The target is a DUF3253 domain-containing protein from Novosphingobium, possibly just one domain of it. Its binding site spans several strands and nearby loops, mixing hydrophobic and charged side chains.

Target sequence: MKVDQRGARSEIVVDAELVNWMLVRDIDPFDHAKVRVRLAGQILKDRLGRFADRSWIITSPVRSRRHLIAAGAVVRTHGSTYRLLRRSDREDLELD

The starting design is a 79-residue minibinder: SEEVRREVRENLEAVAHGESLNNLEGALLAQQALNAYLGYTRSSSPEIRRDGYRKLRRVAERFGLSSAEELIEIADEVQ

Predicted starting complex, target first:
């Protein structure tokens, strides 16, 4: 049963939003067959106040499954949780 | 040049320590540098170490540094 507005289910805590984001394939420096996925993007509404809005960041590796990474999604990284806004027009990147 | 080295250090520190980024391109090069640095300094595989050094040389050139050794020195300081 959905609870009323006072006993609502827990809301997902979002640490910041990312706009103009893209995927970054990060090849493991110790095993070139392993690839981790990071996000690059412009941060907005950083809850902890560490970054000014529109600053570029590269996140720690994503914990969410790759097919769930889309505009509108809430995505967890090892360091923070982000709401993804508009995806970048740039192609996704690869760090080699 | 001293200014180039300072900019490189700032980018490496930002990526390594989670600080504000100056720009996307610098941040991407810095992450590439740190990955290559780890492969070069921490791997027991000669192949991975050689690949890391080659990448350090390439990234150093893109940063405007004169050698891979110059980039390695900066990365050592950031550690």
């Amino acid at each position: 049963m959905k609870v009323d507005q006072r006993g609502a289910r827990s809301e997902i805590v979002v640490d910041a939003e990312l706009v103009n984001w893209m995927l970054v394939r990060d090849i493991d420096p110790f095993d070139h067959a392993k690839v981790r996925v990071r996000l690059a993007g412009q941060i907005l509404k950083d809850r902890l106040g560490r970054f000014a809005d529109r600053s570029w960041i590269i996140t720690s590796p994503v914990r969410s499954r790759r097919h769930l990474i889309a505009a509108g999604a809430v995505v967890r990284t090892h360091g923070s949780t982000y709401r993804l806004l508009r995806r970048s027009d740039r192609e996704d990147l690869e760090l080699d | 040049s001293e200014e180039v080295r300072r900019e490189v250090r700032e980018n490496l520190e930002a990526v390594a320590h989670g600080e504000s980024l100056n720009n996307l391109e610098g941040a991407l090069l810095a992450q590439q540098a740190l990955n290559a640095y780890l492969g070069y300094t921490r791997s027991s595989s000669p192949e991975i170490r050689r690949d890391g050094y080659r990448k350090l040389r390439r990234v150093a050139e893109r940063f405007g540094l004169s050698s891979a050794e110059e980039l390695i020195e900066i990365a050592d300081e950031v550690q």

All structures and binding outcomes here are computed, not measured. Each trial edits the parent, the best binder so far, and is compared with it. Residues belong to the binder unless marked as the target's.

## Trial 1: E19R

Loop residue E19 only grazes target F51. Should E19R be considered a gain-of-binding variant?

Yes, it is predicted to gain binding, and it becomes the parent. Arginine also just grazes target F51, while L28 picks up target V24. The charge reversal may suit this acidic target, but the local contacts do not explain the gain.

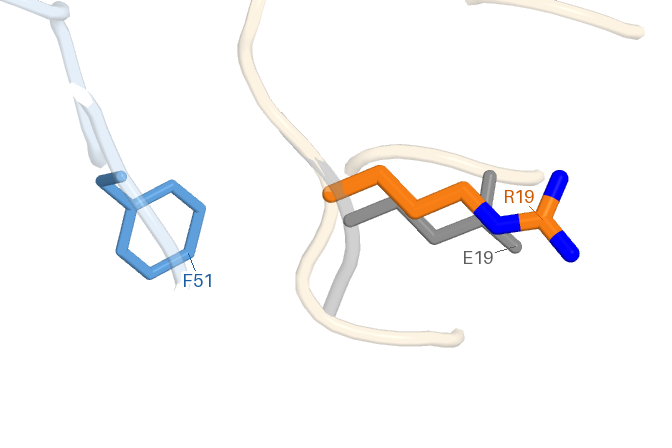
E19R beside target F51, with the old side chain gray, the new one orange and target residues blue. Here and below, any dashes link polar atoms that lie close in one sampled model; the discussion ignores those that don't recur across predictions.

## Trial 2: Q32R+K55L

Q32 rests on target L95, and K55 forms a salt bridge with target D96. Does Q32R+K55L reduce affinity?

No, predicted affinity stays about level, and the parent remains. L55 hardly reaches target D96, but R32 takes over the salt bridge, so the edits may offset each other.

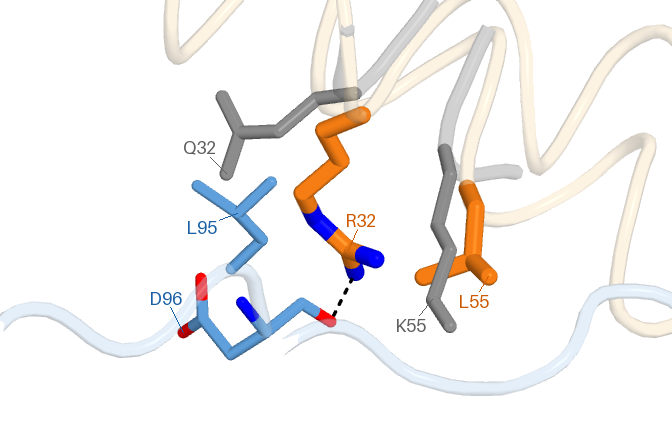
Q32R+K55L with target L95 and D96.

## Trial 3: R58K

R58, in helix 3, brushes target D96. Does the R58K variant lose affinity?

No, modelled affinity is about the same, and the edit is not kept. K58 has no lasting contact, while K55 gains a hydrogen bond to the backbone of target D96. Position 58 seems peripheral here.

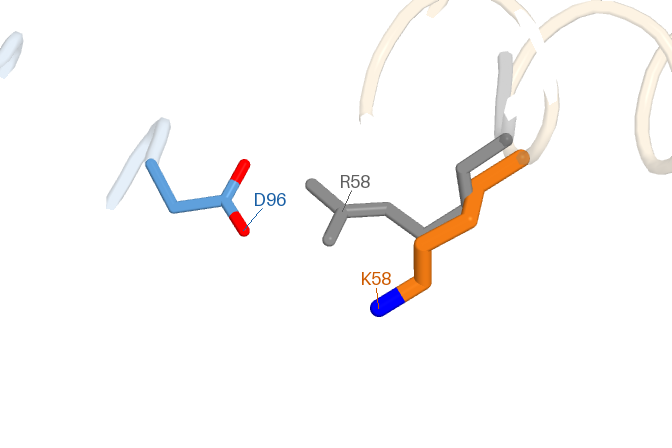
R58K with target D96.

## Trial 4: R19Y+S20A

R19 and S20 both skim target F51, and S20 also skims target S55. With R19Y+S20A, does binding drop?

No, computed binding holds steady, and the parent stands. A20 settles against target F51, which Y19 scarcely touches. Arginine therefore seems dispensable at position 19.

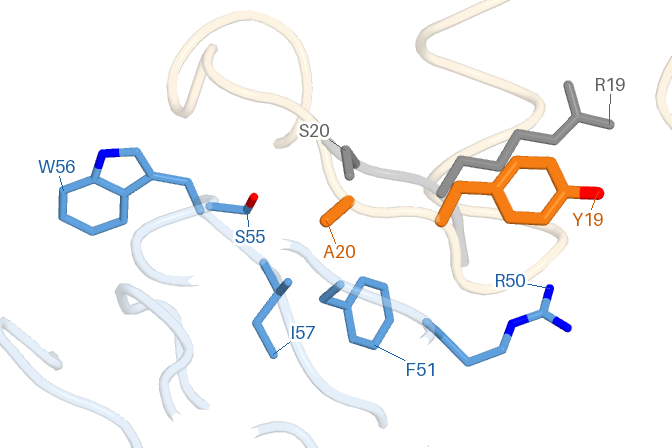
R19Y+S20A near target F51, S55 and W56.

## Trial 5: G39L

G39, in helix 2, lies just within reach of target P29. Can you tell whether G39L damages the interface?

Yes, predicted binding suffers badly, and no reliable bound arrangement emerges. Glycine probably allows a close approach to the target loop that leucine's bulk prevents.

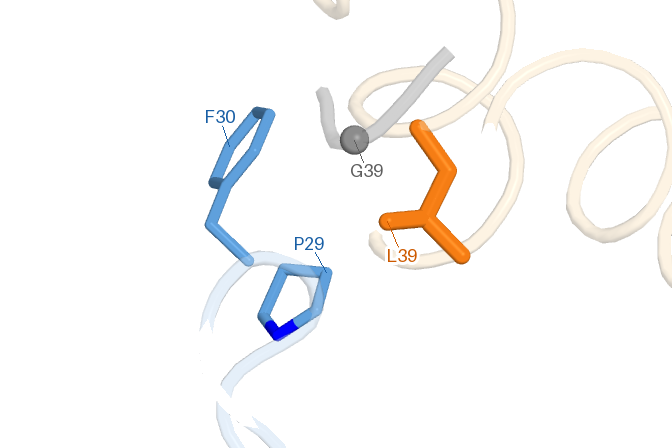
G39L with target P29 and F30.

## Trial 6: L24D+L28Q+I48S

L24 lies against target M22 and W56, L28 against target V24, I58, L93 and L95, and I48 against target F30. Does L24D+L28Q+I48S raise, lower or preserve binding?

It sharply lowers predicted binding, leaving the binder's placement uncertain. Polar side chains probably cover these hydrophobic surfaces poorly, though no single edit can be blamed.

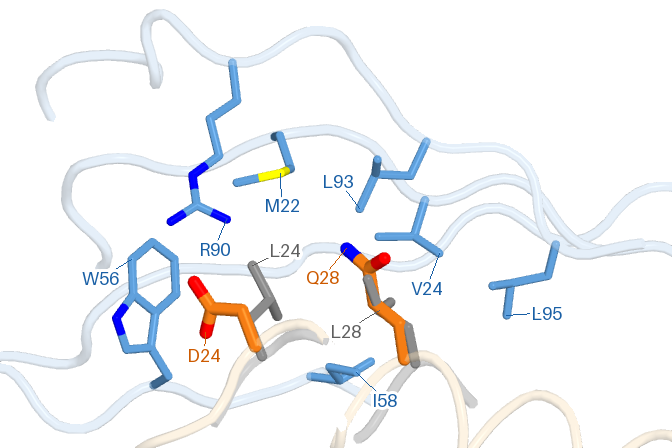
L24D and L28Q, laid onto the parent's pose, near target W56, I58, L93 and L95.

## Trial 7: L21S+Q31R

L21 sits on target W56 and I57, and Q31 on target R38 and L95. Should L21S+Q31R count as a gain-of-binding variant?

Yes, the predicted gain is large, and this becomes the parent. S21 makes a backbone-to-backbone hydrogen bond with target W56, and S20 now hydrogen-bonds to target S55. R31 keeps glutamine's partners despite the like charge of target R38. A smaller residue 21 may let the loop nestle against the strand, but neither edit is tested alone.

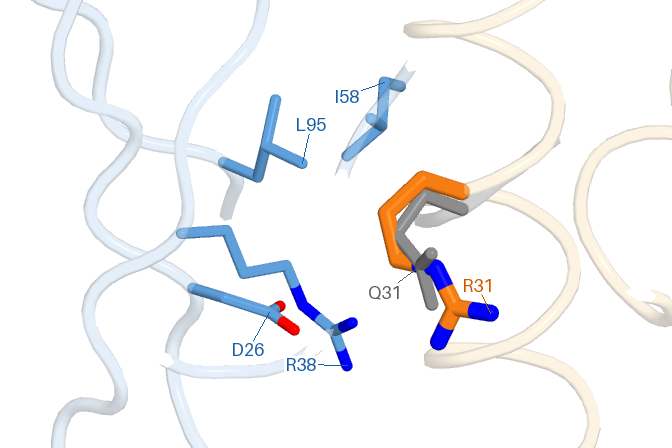
Q31R with target D26, R38, I58 and L95.

## Trial 8: R42I

R42 leans on target F30. Does R42I reduce affinity?

Yes, it reduces predicted affinity and is dropped. Isoleucine still touches the ring, so the contacts leave the loss unexplained. Arginine's long, cationic side chain may suit an aromatic face better.

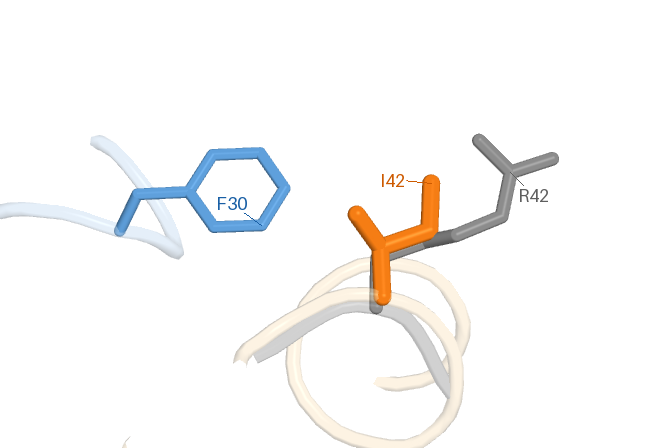
R42I with target F30.

## Trial 9: R31K+D51L+R58H

R31 contacts target R38 and L95, D51 rests on target H32, and R58 hydrogen-bonds to the backbone of target D96. Does R31K+D51L+R58H lose affinity?

Yes, much predicted affinity is lost. K31 gains a salt bridge with target D26 but leaves target R38, and neither L51 nor H58 stays in contact. The new ion pair apparently cannot offset the combined losses.

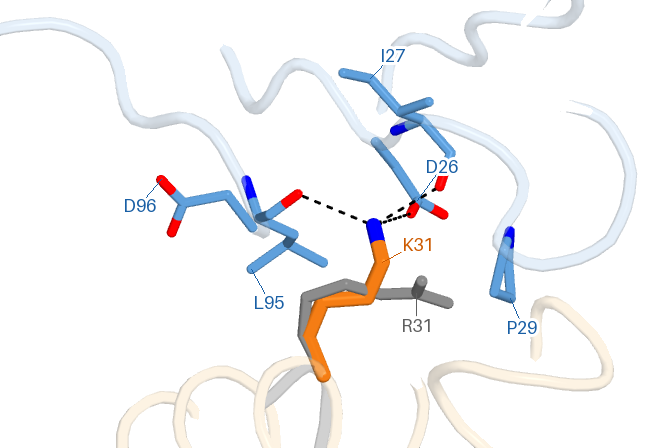
R31K, with the parent laid onto the new pose, near target D26, L95 and D96.

## Trial 10: A27M+Q32I+N35I

A27 touches target I58, Q32 touches target L95, and N35 hydrogen-bonds to target D26. With A27M+Q32I+N35I, does binding drop?

Yes, computed binding drops steeply. M27 spreads across target W56, I57 and I58, but L28 loses target I58 and K55 loses its salt bridge. I35 presses on target D26 without a hydrogen bond, which may leave that carboxylate poorly satisfied.

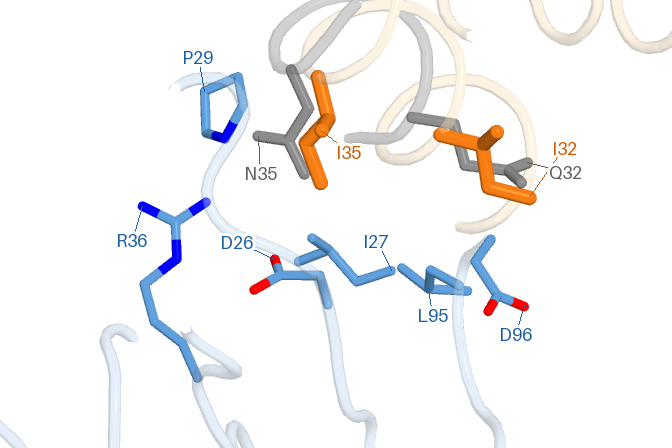
Q32I and N35I near target D26, P29 and L95.

## Trial 11: L28I+Q32I

L28 now covers target I58 and L93, with Q32 on target L95. Would you expect L28I+Q32I to damage the interface?

Yes, modelled binding suffers. I32 keeps its partner, but I28 loses target I58 and R31 slips off target R38. Isoleucine branches nearer the backbone than leucine and may fit less well, though either edit could be responsible.

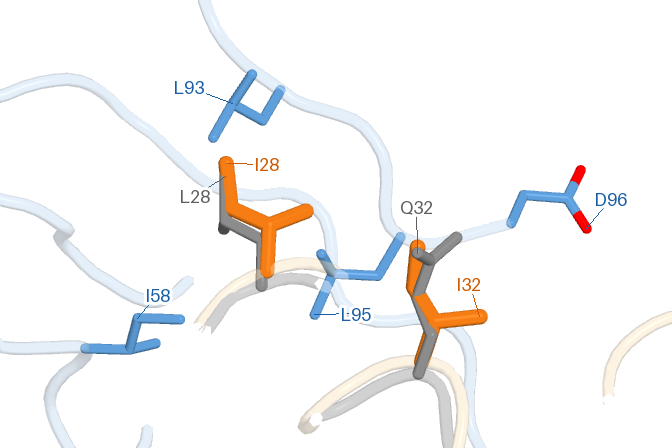
L28I+Q32I with target I58, L93, L95 and D96.

## Trial 12: S20P+E25S+R31Y

S20 hydrogen-bonds to target S55, E25 forms a salt bridge with target R90, and R31 lies along target R38 and L95. Does S20P+E25S+R31Y raise, lower or preserve binding?

It greatly lowers predicted binding. Y31 hydrogen-bonds to target D26 and R38, but P20 loses serine's hydrogen bond and S25 loses contact altogether. Those losses may outweigh what tyrosine adds.

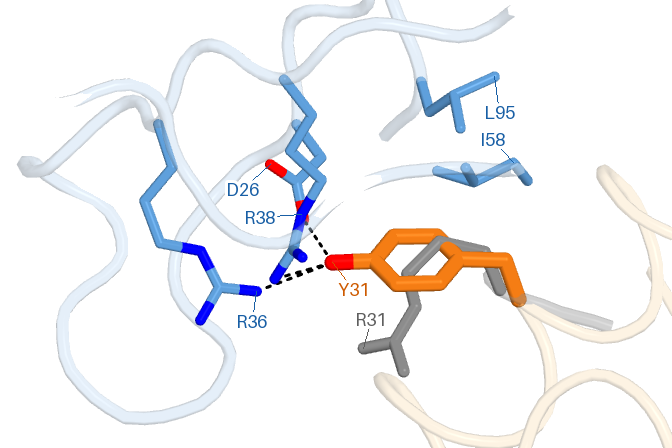
R31Y with target D26, R38 and L95.

## Trial 13: L28M+I48W

L28 spans target I58 and L93, and I48 meets target F30. Is L28M+I48W a gain-of-binding variant?

No, it is predicted to lose binding heavily. M28 trades target I58 for L95, W48 extends to target D31 and H32, and the E25 salt bridge disappears. The new shapes may shift the binder despite touching more residues.

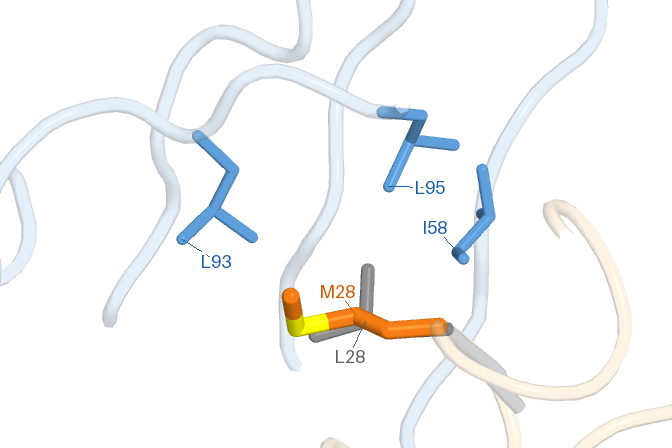
L28M with target I58, L93 and L95.

## Trial 14: A27L+L38K+D51S

A27 reaches only target I58, L38 lies on target P29 and F30, and D51 on target H32. Does A27L+L38K+D51S reduce affinity?

No, it raises predicted affinity and becomes the parent. L27 covers target W56, I57 and I58, K38 keeps target F30, and S51 only brushes target H32. Fuller hydrophobic packing may help, but M27 reached the same residues in a losing variant. The shift toward positive charge could also contribute.

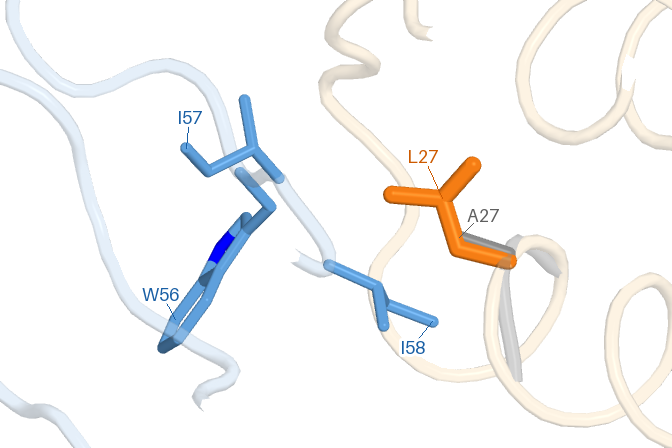
A27L with target W56, I57 and I58.

## Trial 15: R31M+S51N

R31 contacts target D26, R38 and L95, and S51 skims target H32. Does R31M+S51N lose affinity?

Yes, computed affinity falls sharply. M31 keeps those partners and adds target I58, N51 loses contact, and S20 loses its hydrogen bond. Arginine's charged tip may matter beside target D26, although S51N could share the blame.

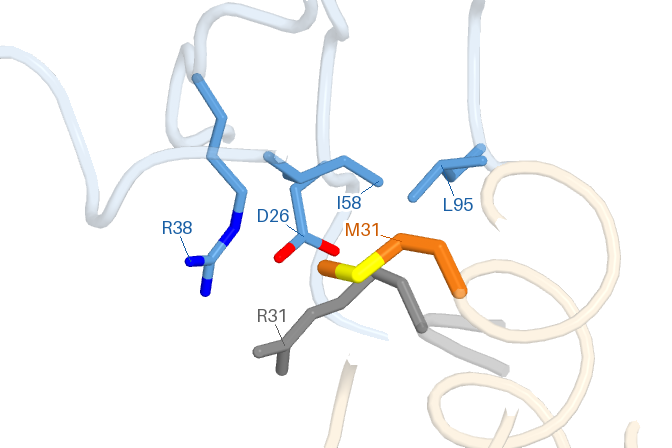
R31M with target D26, R38, I58 and L95.

## Trial 16: K38D+K55R+L65F

K38 rests on target F30 and K55 on target D96, while L65 has no regular partner. With K38D+K55R+L65F, does binding drop?

Yes, predicted binding drops. D38 touches target P29 and F30, R55 hydrogen-bonds to the backbone of target D96, and F65 stays clear, but S43 loses target F30. An added negative charge may be unwelcome near the target's acidic residues.

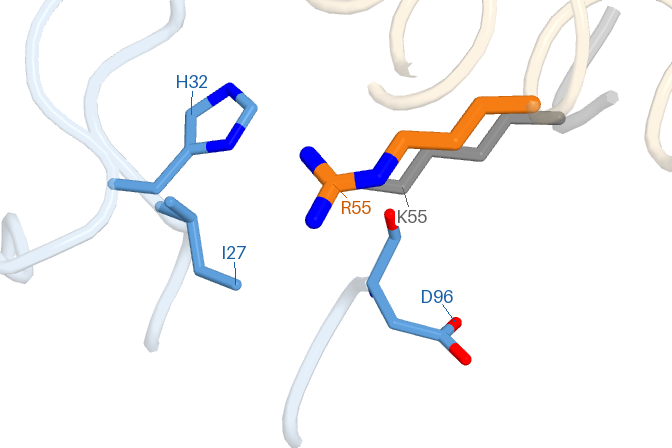
K55R with target I27, H32 and D96.

## What the target wants

The best design comes from trial 14 and carries E19R+L21S+A27L+Q31R+L38K+D51S. It is predicted to bind far better than the start, with a confidently modelled interface.

Final sequence: SEEVRREVRENLEAVAHGRSSNNLEGLLLARQALNAYKGYTRSSSPEIRRSGYRKLRRVAERFGLSSAEELIEIADEVQ

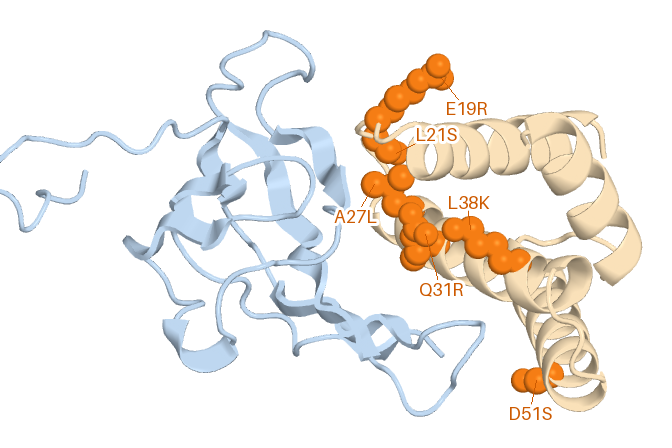
The final complex, with the target pale blue, the binder pale orange and side chains that differ from the start as orange spheres.

The predictions favor leucines at binder positions 24, 27 and 28, covering target W56, I57, I58 and L93. Around them lie polar contacts: S20 with target S55, the S21 backbone with target W56, E25 with target R90, and N35 with target D26. They also favor R31 among target D26, R38 and L95, R42 on target F30, and glycine at 39. Positions 19 and 58 appear more forgiving.

They disfavor bulk at 39, polar replacements in the hydrophobic patch, and trading polar partners for extra packing. Every variant that replaces L28 or R31 fares worse, though always with other edits present, so these preferences are less certain than those for G39 and R42.